# Changing a nanobody at its interface with CopC

The starting design is a nanobody modelled with all three CDR loops against the strands and neighbouring loops of copper resistance protein CopC from Ponticaulis.

Target: MTFSLWIQDLDYNNVVDQPVESASPAISLLNEYDWPPHLQKFEASGGIQGEACPPVLGVTDQKTESWITLLPKTDGSYHISWNMISDGGANAATGDRQGVGHADAEFAIRCFMARDTDWLREHI

Starting nanobody: QVQLQESGGGSVQAGGSLKLSCAASGRSIKRTIIGWFRQAPGQDREFVATIFSGLNINYADSVKGRFTISRDNAKNTGYLQMNSLKPEDTAVYYCAAIPLYLAPSRDEFAYWGQGTQVTVSS

Backbone model:
């Protein structure tokens, strides 16, 4: 196992937390999870200004502790943040982008899990 | 909201050690970045260290090799072990946290503790 796939939701609970070996399960979870009711609850509790954690899909690289998070928005876009660590922490790259489309969100997961920062730096 | 409370500050002689704790309440610190910052009188707040989850740790050059950041998610607590303390380490030390989904940079933390004083006498 080299990655952890998770969804964190209200009260900072992990409603999904499982090992994964490839991007396919993460993309399947992104597509199959029923985001709208959780997003509605998050907004009803005050959104980013409130006390609740938004529903967030994340992948953590268990070898390097690099991470990527995807926060779906009600308009169908994503807020994506990522941090890639290499060389025992000597090199770090980060990105943060609002308004990411769904196809790019899937591709961002693939790039992250391939440990390939080139596309992420350019597009996220 | 995450509420953070530092403890473990105090006065020590140069060369001494202190261990700071950052107890979080209200929410779990799992999937957050924990940071320590410090501010001496009349100076800007200075980055000291950050930890994501064990292997993703960064230190300011001025403390590297002397300070060790750690965390215990089960106790909802972060730690800063400070060894070989020098008078220039004298400052108020702040614990800070940011959830991953808000964290494009280690320098912008969302939640802050009240601070704990560390005084190192020569």
């Amino acid at each position: 196992m080299t990655f952890s796939l998770w969804i964190q939701d209200l009260d900072y609970n992990n409603v999904v937390d499982q090992p994964v070996e490839s991007a396919s399960p993460a993309i399947s979870l992104l597509n199959e999870y029923d985001w709208p009711p959780h997003l509605q609850k998050f907004e009803a509790s005050g959104g980013i200004q409130g006390e609740a954690c938004p529903p967030v899909l994340g992948v953590t690289d268990q070898k390097t502790e690099s991470w990527i998070t995807l926060l779906p928005k009600t308009d169908g876009s994503y807020h994506i943040s990522w941090n890639m660590i290499s060389d025992g922490g000597a090199n770090a790259a980060t990105g943060d982008r609002q308004g990411v489309g769904h196809a790019d969100a899937e591709f961002a997961i693939r790039c992250f899990m391939a440990r390939d920062t080139d596309w992420l730096r350019e597009h996220i | 909201q995450v509420q953070l409370q530092e403890s473990g500050g105090g006065s020590v002689q140069a060369g001494g050690s202190l261990k700071l704790s950052c107890a979080a309440s209200g929410r779990s610190i799992k999937r957050t970045i924990i940071g320590w910052f410090r501010q001496a009188p009349g100076q800007d707040r200075e980055f000291v260290a950050t930890i994501f989850s064990g292997l993703n740790i960064n230190y300011a050059d001025s403390v590297k090799g002397r300070f060790t950041i750690s965390r215990d998610n089960a106790k909802n607590t972060g730690y800063l072990q400070m060894n070989s303390l020098k008078p220039e380490d004298t400052a108020v030390y702040y614990c800070a946290a940011i959830p991953l989904y808000l964290a494009p940079s280690r320098d912008e933390f969302a939640y802050w503790g009240q601070g704990t004083q560390v005084t190192v006498s020569s």

Numbering is sequential along each chain, without an antibody scheme. CDR1 reaches target Tyr12 and Asp17, CDR2 lies along target Glu65, and CDR3 covers target Trp6 and Trp67. All structures and binding effects here are model predictions, so experiments could disagree. Each variant changes the nanobody and is compared with the current lead, initially the starting design.

## p.Asn56Leu

Asn56 in CDR2 hydrogen bonds to target Asn83 and the Glu65 backbone, and touches target Ile85. Predicted affinity goes down. The variant cannot be placed reliably, perhaps because leucine's side chain cannot hydrogen bond.

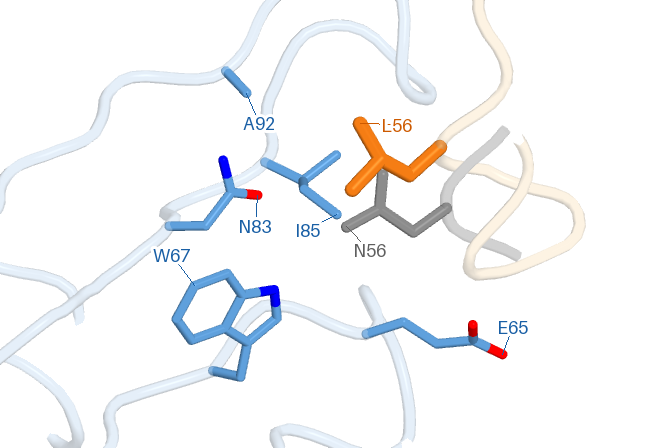
p.Asn56Leu near target Glu65, Asn83 and Ile85, with the old side chain gray, the new one orange and target residues blue. Only one of the repeated predictions is pictured each time, with dashes for its possible hydrogen bonds; the discussion ignores those that don't recur across predictions.

## p.Arg27Gln + p.Leu100Tyr + p.Pro104Gly

Arg27 in CDR1 contacts target Tyr12 and Glu51. In CDR3, Leu100 rests on target Trp6, Trp67 and Thr69, and Pro104 on target Asp96. Against the current lead, computed binding is far superior, and all three changes carry forward.

Gln27 keeps target Tyr12, while Tyr100 keeps both tryptophans. Backbone hydrogen bonds appear from Tyr100 to target Trp67 and Ser81, and from Gly104 to target Ser81 and Thr94. Glycine may let CDR3 settle closer, though no change is isolated.

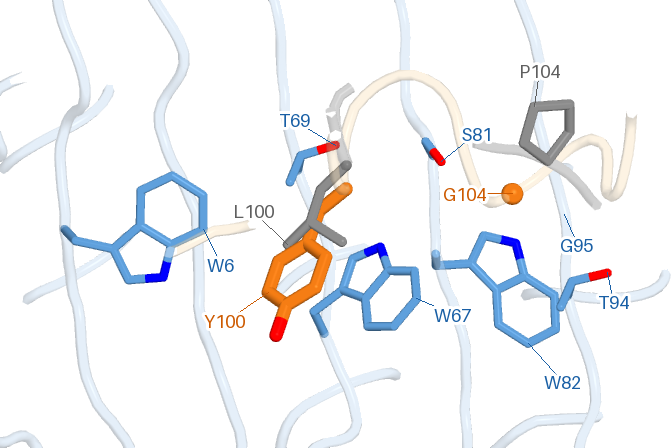
p.Leu100Tyr + p.Pro104Gly near target Trp6, Trp67, Ser81 and Thr94.

## p.Arg31Asn + p.Ile33Phe + p.Ser105Leu

Arg31 in CDR1 touches target Trp6, Gln8 and Asn14 and forms a salt bridge with Asp17. Ile33 meets target Trp67, and Ser105 target Asp96. Predicted binding is greatly diminished. No dependable pose emerges; the bulkier residues at 33 and 105 might crowd the interface.

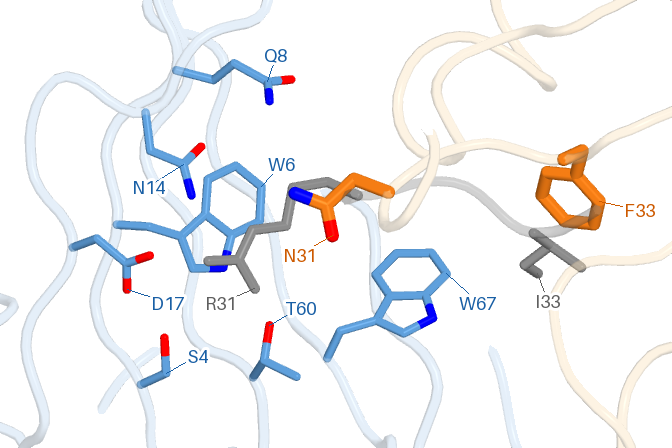
p.Arg31Asn + p.Ile33Phe near target Trp6, Asp17 and Trp67.

## p.Arg31Asn

Here Arg31, the partner of target Asp17, changes alone. Predicted affinity stays about the same, and the lead keeps arginine. Asn31 touches target Trp6 and hydrogen bonds to Gln8, although Tyr100 leaves that tryptophan. The salt bridge seems dispensable here, suggesting the previous loss involved the other changes.

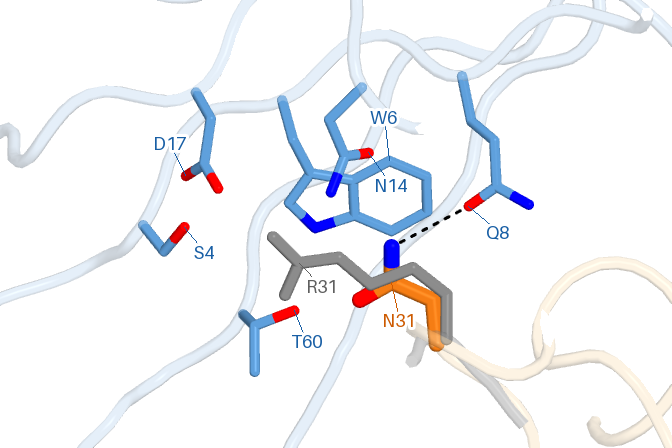
p.Arg31Asn near target Trp6, Gln8 and Asp17.

## p.Gly54Arg

Gly54 in CDR2 hydrogen bonds to target Glu65 through its backbone. Modelled binding proves inferior to the current lead's. Arg54 adds a salt bridge to that glutamate, but the pose shifts: Ser53 and Leu55 lose their backbone bonds to it, and Phe52 leaves target Ile85. Loop shape probably matters more than the charge pair.

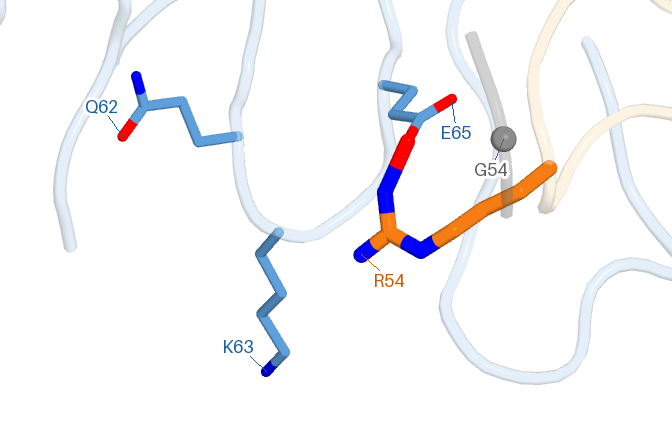
p.Gly54Arg near target Lys63 and Glu65.

## p.Ser28Leu + p.Ser53Leu + p.Tyr101Arg

Ser28 touches target Tyr12, Ser53 hydrogen bonds to target Glu65, and Tyr101 in CDR3 lies against target Pro54 and Val56. Expected binding is sharply diminished, with no trustworthy placement. Arginine may suit that nonpolar patch poorly, but either leucine could contribute.

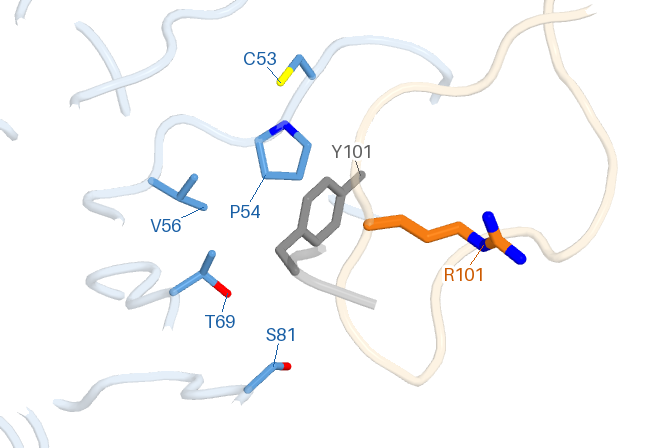
p.Tyr101Arg near target Cys53, Pro54 and Val56.

## p.Ser28Arg + p.Leu55Ile

Ser28 sits against target Tyr12, while Leu55 touches target Glu65 and bonds to it through the backbone. Predicted affinity goes up, and both changes join the lead. The new residues keep the same partners, and Arg31 loses target Gln8, so the contacts do not explain the gain.

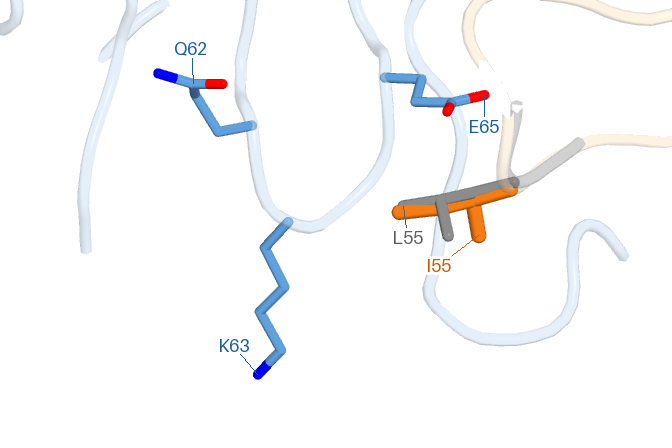
p.Leu55Ile near target Lys63 and Glu65.

## p.Gly54Pro

Gly54 again starts with its backbone bond to target Glu65. Computed binding is far inferior to the current lead's. Pro54 only grazes the glutamate, and Ser53 and Ile55 lose their backbone bonds too. Proline is rigid and lacks an amide hydrogen; together with the arginine result, this suggests the turn needs glycine's flexibility.

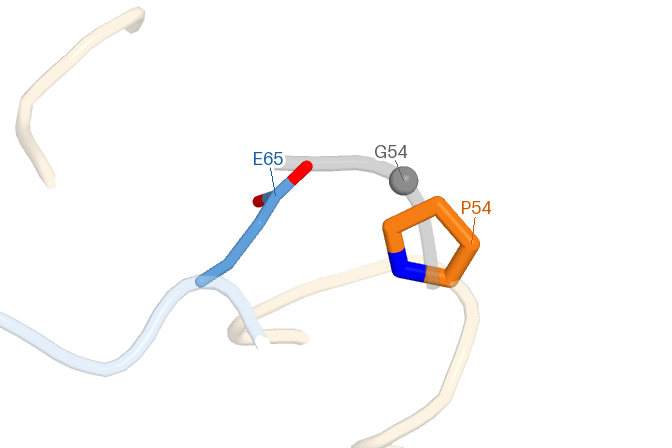
p.Gly54Pro beside target Glu65.

## p.Ser53Gly

Ser53 hydrogen bonds to target Glu65 through both side chain and backbone. Predicted binding is greatly enhanced, making this the current lead. Gly53 hardly contacts the glutamate, but Phe52 now reaches target Trp67. A more flexible loop may seat that ring better, outweighing the lost bonds.

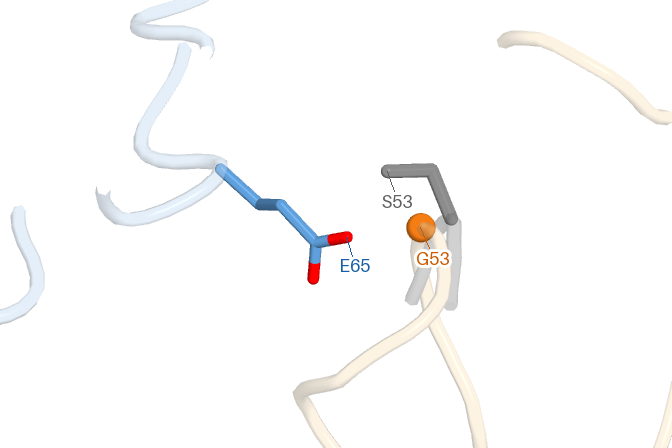
p.Ser53Gly beside target Glu65.

## p.Tyr100Glu

Tyr100 lies against target Trp6 and Trp67, with a backbone bond to Ser81. Predicted affinity goes down. Glu100 keeps the latter two partners but loses target Trp6, and Arg31 loses its salt bridge. A carboxylate probably covers this aromatic surface less well than a ring.

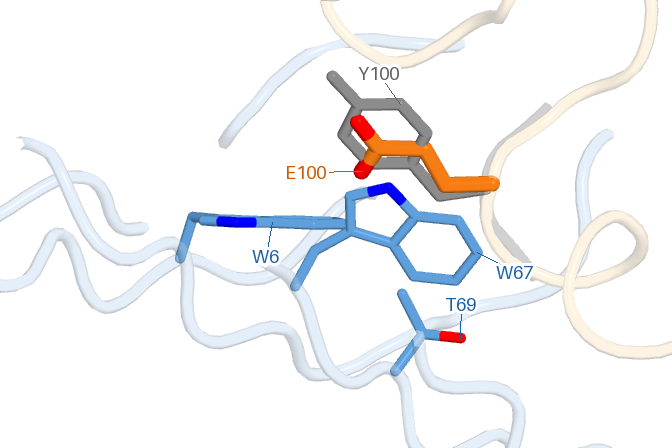
p.Tyr100Glu near target Trp6, Trp67 and Thr69.

## p.Gln27Arg + p.Arg31Tyr + p.Tyr100Leu

Gln27 touches target Tyr12, Arg31 contacts target Trp6, Gln8, Asp17 and Thr60, and Tyr100 spans the target tryptophans. Against the current lead, modelled binding is inferior.

Arg27 keeps target Tyr12, and Tyr31 trades the salt bridge for a hydrogen bond to target Asp17. Leu100 reaches both tryptophans but lacks the backbone bond to target Ser81. Either difference could matter, as could rearranged CDR2 contacts.

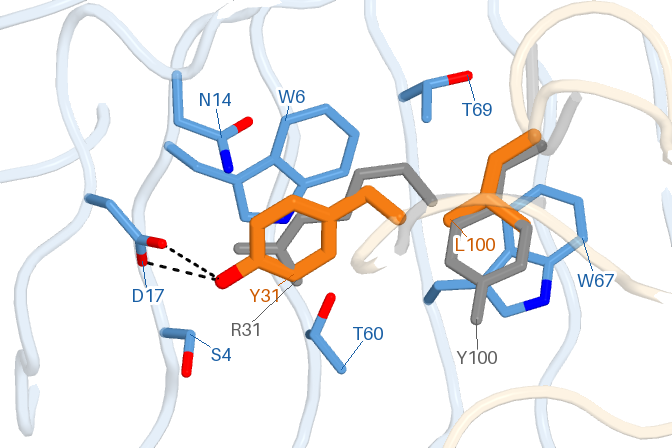
p.Arg31Tyr + p.Tyr100Leu near target Trp6, Asp17 and Trp67.

## p.Gly26Asn + p.Tyr100Val

Gly26 in CDR1 only brushes target Tyr12, whereas Tyr100 engages target Trp6, Trp67 and Ser81. Expected binding is strongly diminished. Asn26 remains peripheral, Gln27 leaves target Tyr12, and Val100 retains only target Trp67. Valine may be too short, though the CDR1 change could share responsibility.

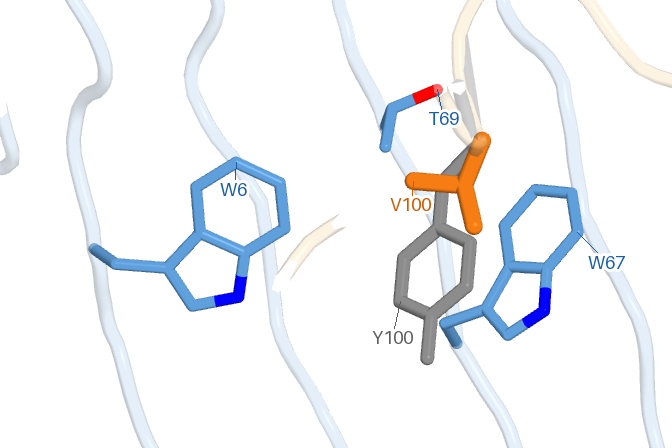
p.Tyr100Val near target Trp6, Trp67 and Thr69.

## p.Tyr100Leu + p.Gly104Glu

Both old residues make backbone bonds to target Ser81, and Gly104 also bonds to target Thr94. Predicted affinity drops steeply. The complex is too uncertain to interpret, but glutamate may not fit where the backbone approaches the target so closely.

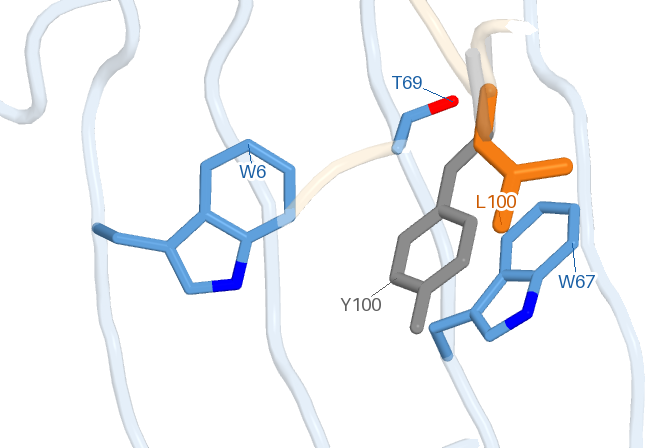
p.Tyr100Leu laid onto the earlier design's pose, near target Trp6 and Trp67.

## p.Tyr100His + p.Tyr101Phe + p.Gly104Arg

Tyr100 covers the target tryptophans, Tyr101 meets target Cys53, Pro54 and Val56, and Gly104 bonds to target Ser81 and Thr94. Computed binding is far inferior to the current lead's. No reliable arrangement results. Arginine is the most drastic size change, but its effect cannot be separated from the ring swaps.

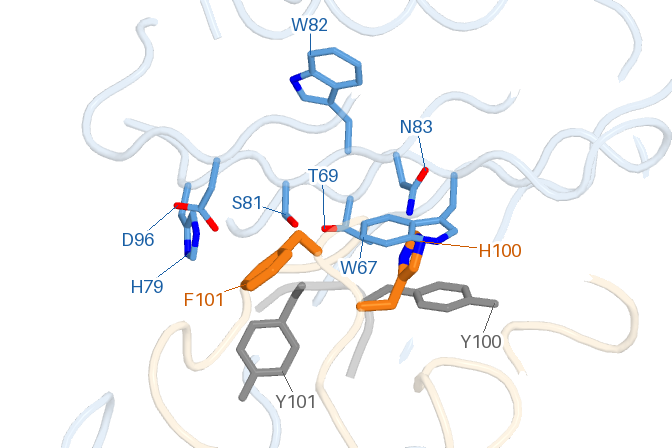
p.Tyr100His + p.Tyr101Phe laid onto the earlier design's pose, near target Trp67, Thr69 and Ser81.

## p.Lys30Arg + p.Arg31Gln + p.Tyr101Asn

Lys30 and Arg31 form salt bridges with target Asp17, while Tyr101 covers the patch around target Pro54. Predicted binding is heavily diminished, and the pose is unresolved. Since position 31 tolerated asparagine earlier, losing the Tyr101 ring is a plausible but unproven cause.

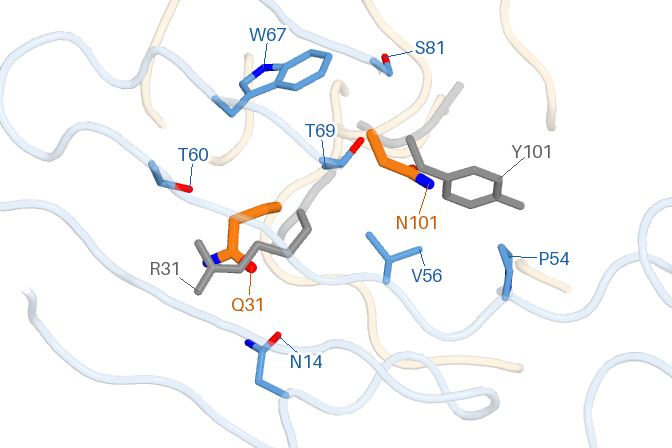
p.Arg31Gln + p.Tyr101Asn laid onto the earlier design's pose, near target Pro54, Val56 and Thr60.

## p.Arg28Ser + p.Tyr100Leu + p.Gly104Pro

These changes restore starting residues. Arg28 touches target Tyr12, while Tyr100 and Gly104 hold CDR3 to target Ser81. Predicted affinity falls a long way.

Ser28 only skims target Tyr12, Leu100 keeps just target Trp67, and Pro104 rests against target Trp67 and Ser81. The backbone bonds from positions 100 and 104 disappear, which likely loosens CDR3.

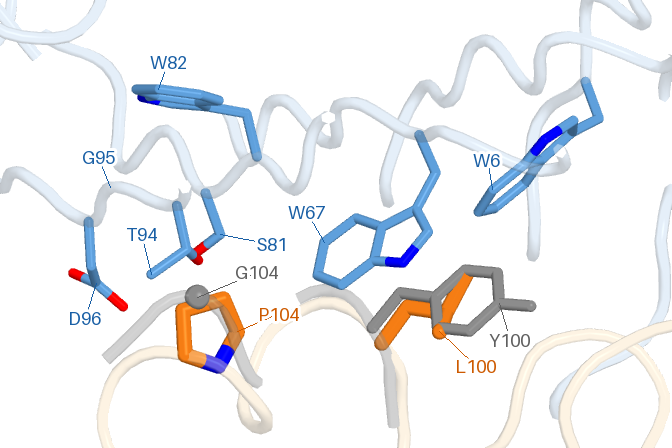
p.Tyr100Leu + p.Gly104Pro near target Trp67, Ser81 and Thr94.

## p.Tyr100Asn + p.Gly104Asn

Tyr100 supplies aromatic contact with target Trp6 and Trp67, and Gly104 supplies backbone bonds to target Ser81 and Thr94. Modelled binding is far inferior to the current lead's, with no credible pose. Removing the ring and filling the space beside glycine may both hurt.

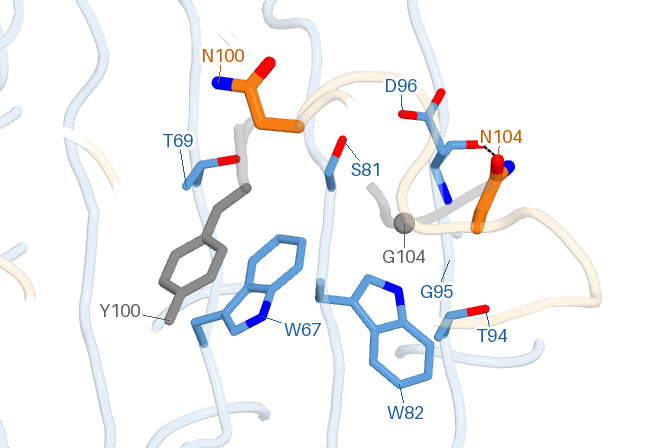
p.Tyr100Asn + p.Gly104Asn near target Trp67, Ser81 and Thr94.

## p.Arg28Leu + p.Phe52Val + p.Ile55Tyr

Arg28 touches target Tyr12, Phe52 contacts target Glu65, Trp67 and Ile85, and Ile55 lies along target Glu65. Expected binding is greatly diminished.

Leu28 keeps its partner, and Tyr55 adds hydrogen bonds to the backbone of target Lys63 and Thr64. Val52, however, scarcely reaches the phenylalanine's partners, and Gly104 loses target Thr94. The missing ring seems the likeliest cost.

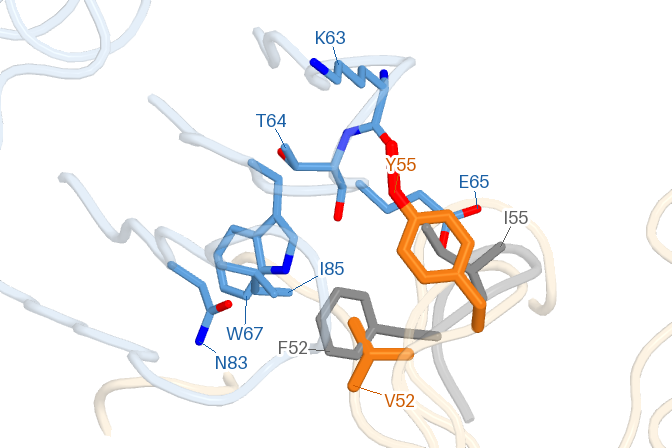
p.Phe52Val + p.Ile55Tyr near target Thr64, Glu65, Trp67 and Ile85.

## The resulting design and what CopC favors

The best design overall carries p.Arg27Gln + p.Ser28Arg + p.Ser53Gly + p.Leu55Ile + p.Leu100Tyr + p.Pro104Gly. It is predicted to bind far better than the start, with a confidently modelled interface.

Final nanobody: QVQLQESGGGSVQAGGSLKLSCAASGQRIKRTIIGWFRQAPGQDREFVATIFGGININYADSVKGRFTISRDNAKNTGYLQMNSLKPEDTAVYYCAAIPYYLAGSRDEFAYWGQGTQVTVSS

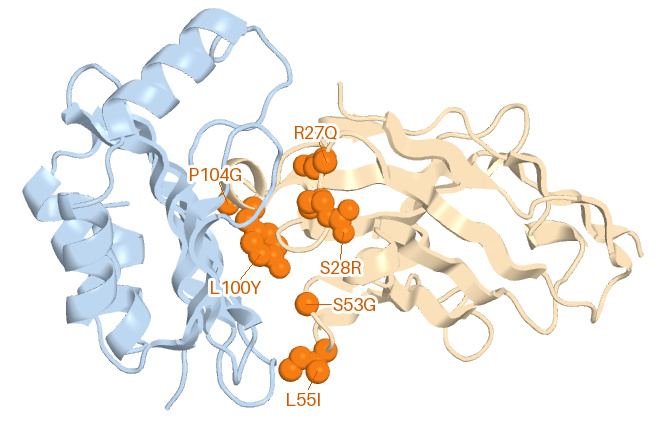
The whole final complex, with the target pale blue, the binder pale orange and side chains that differ from the start as orange spheres.

The predictions favor aromatic side chains over the target's nonpolar surfaces: Tyr100 against Trp6 and Trp67, Phe52 against Trp67 and Ile85, and Tyr101 against Cys53, Pro54 and Val56. Of these, only position 100 is tested alone.

They also favor glycines at binder positions 53 and 54, beside target Glu65, and probably at 104, beside target Ser81 and Thr94. Polar Asn56 suits the edge around target Thr64 and Glu65. In CDR1, Gln27 and Arg28 meet target Tyr12, while Lys30 and Arg31 pair with target Asp17, though position 31 also accepts asparagine.

The changes to avoid, by these predictions, are shrinking the aromatic residues, putting an acid at 100 or leucine at 56, and adding bulk or rigidity at 54 or 104. An extra salt bridge or hydrogen bond appears to be worth less than a well-seated loop.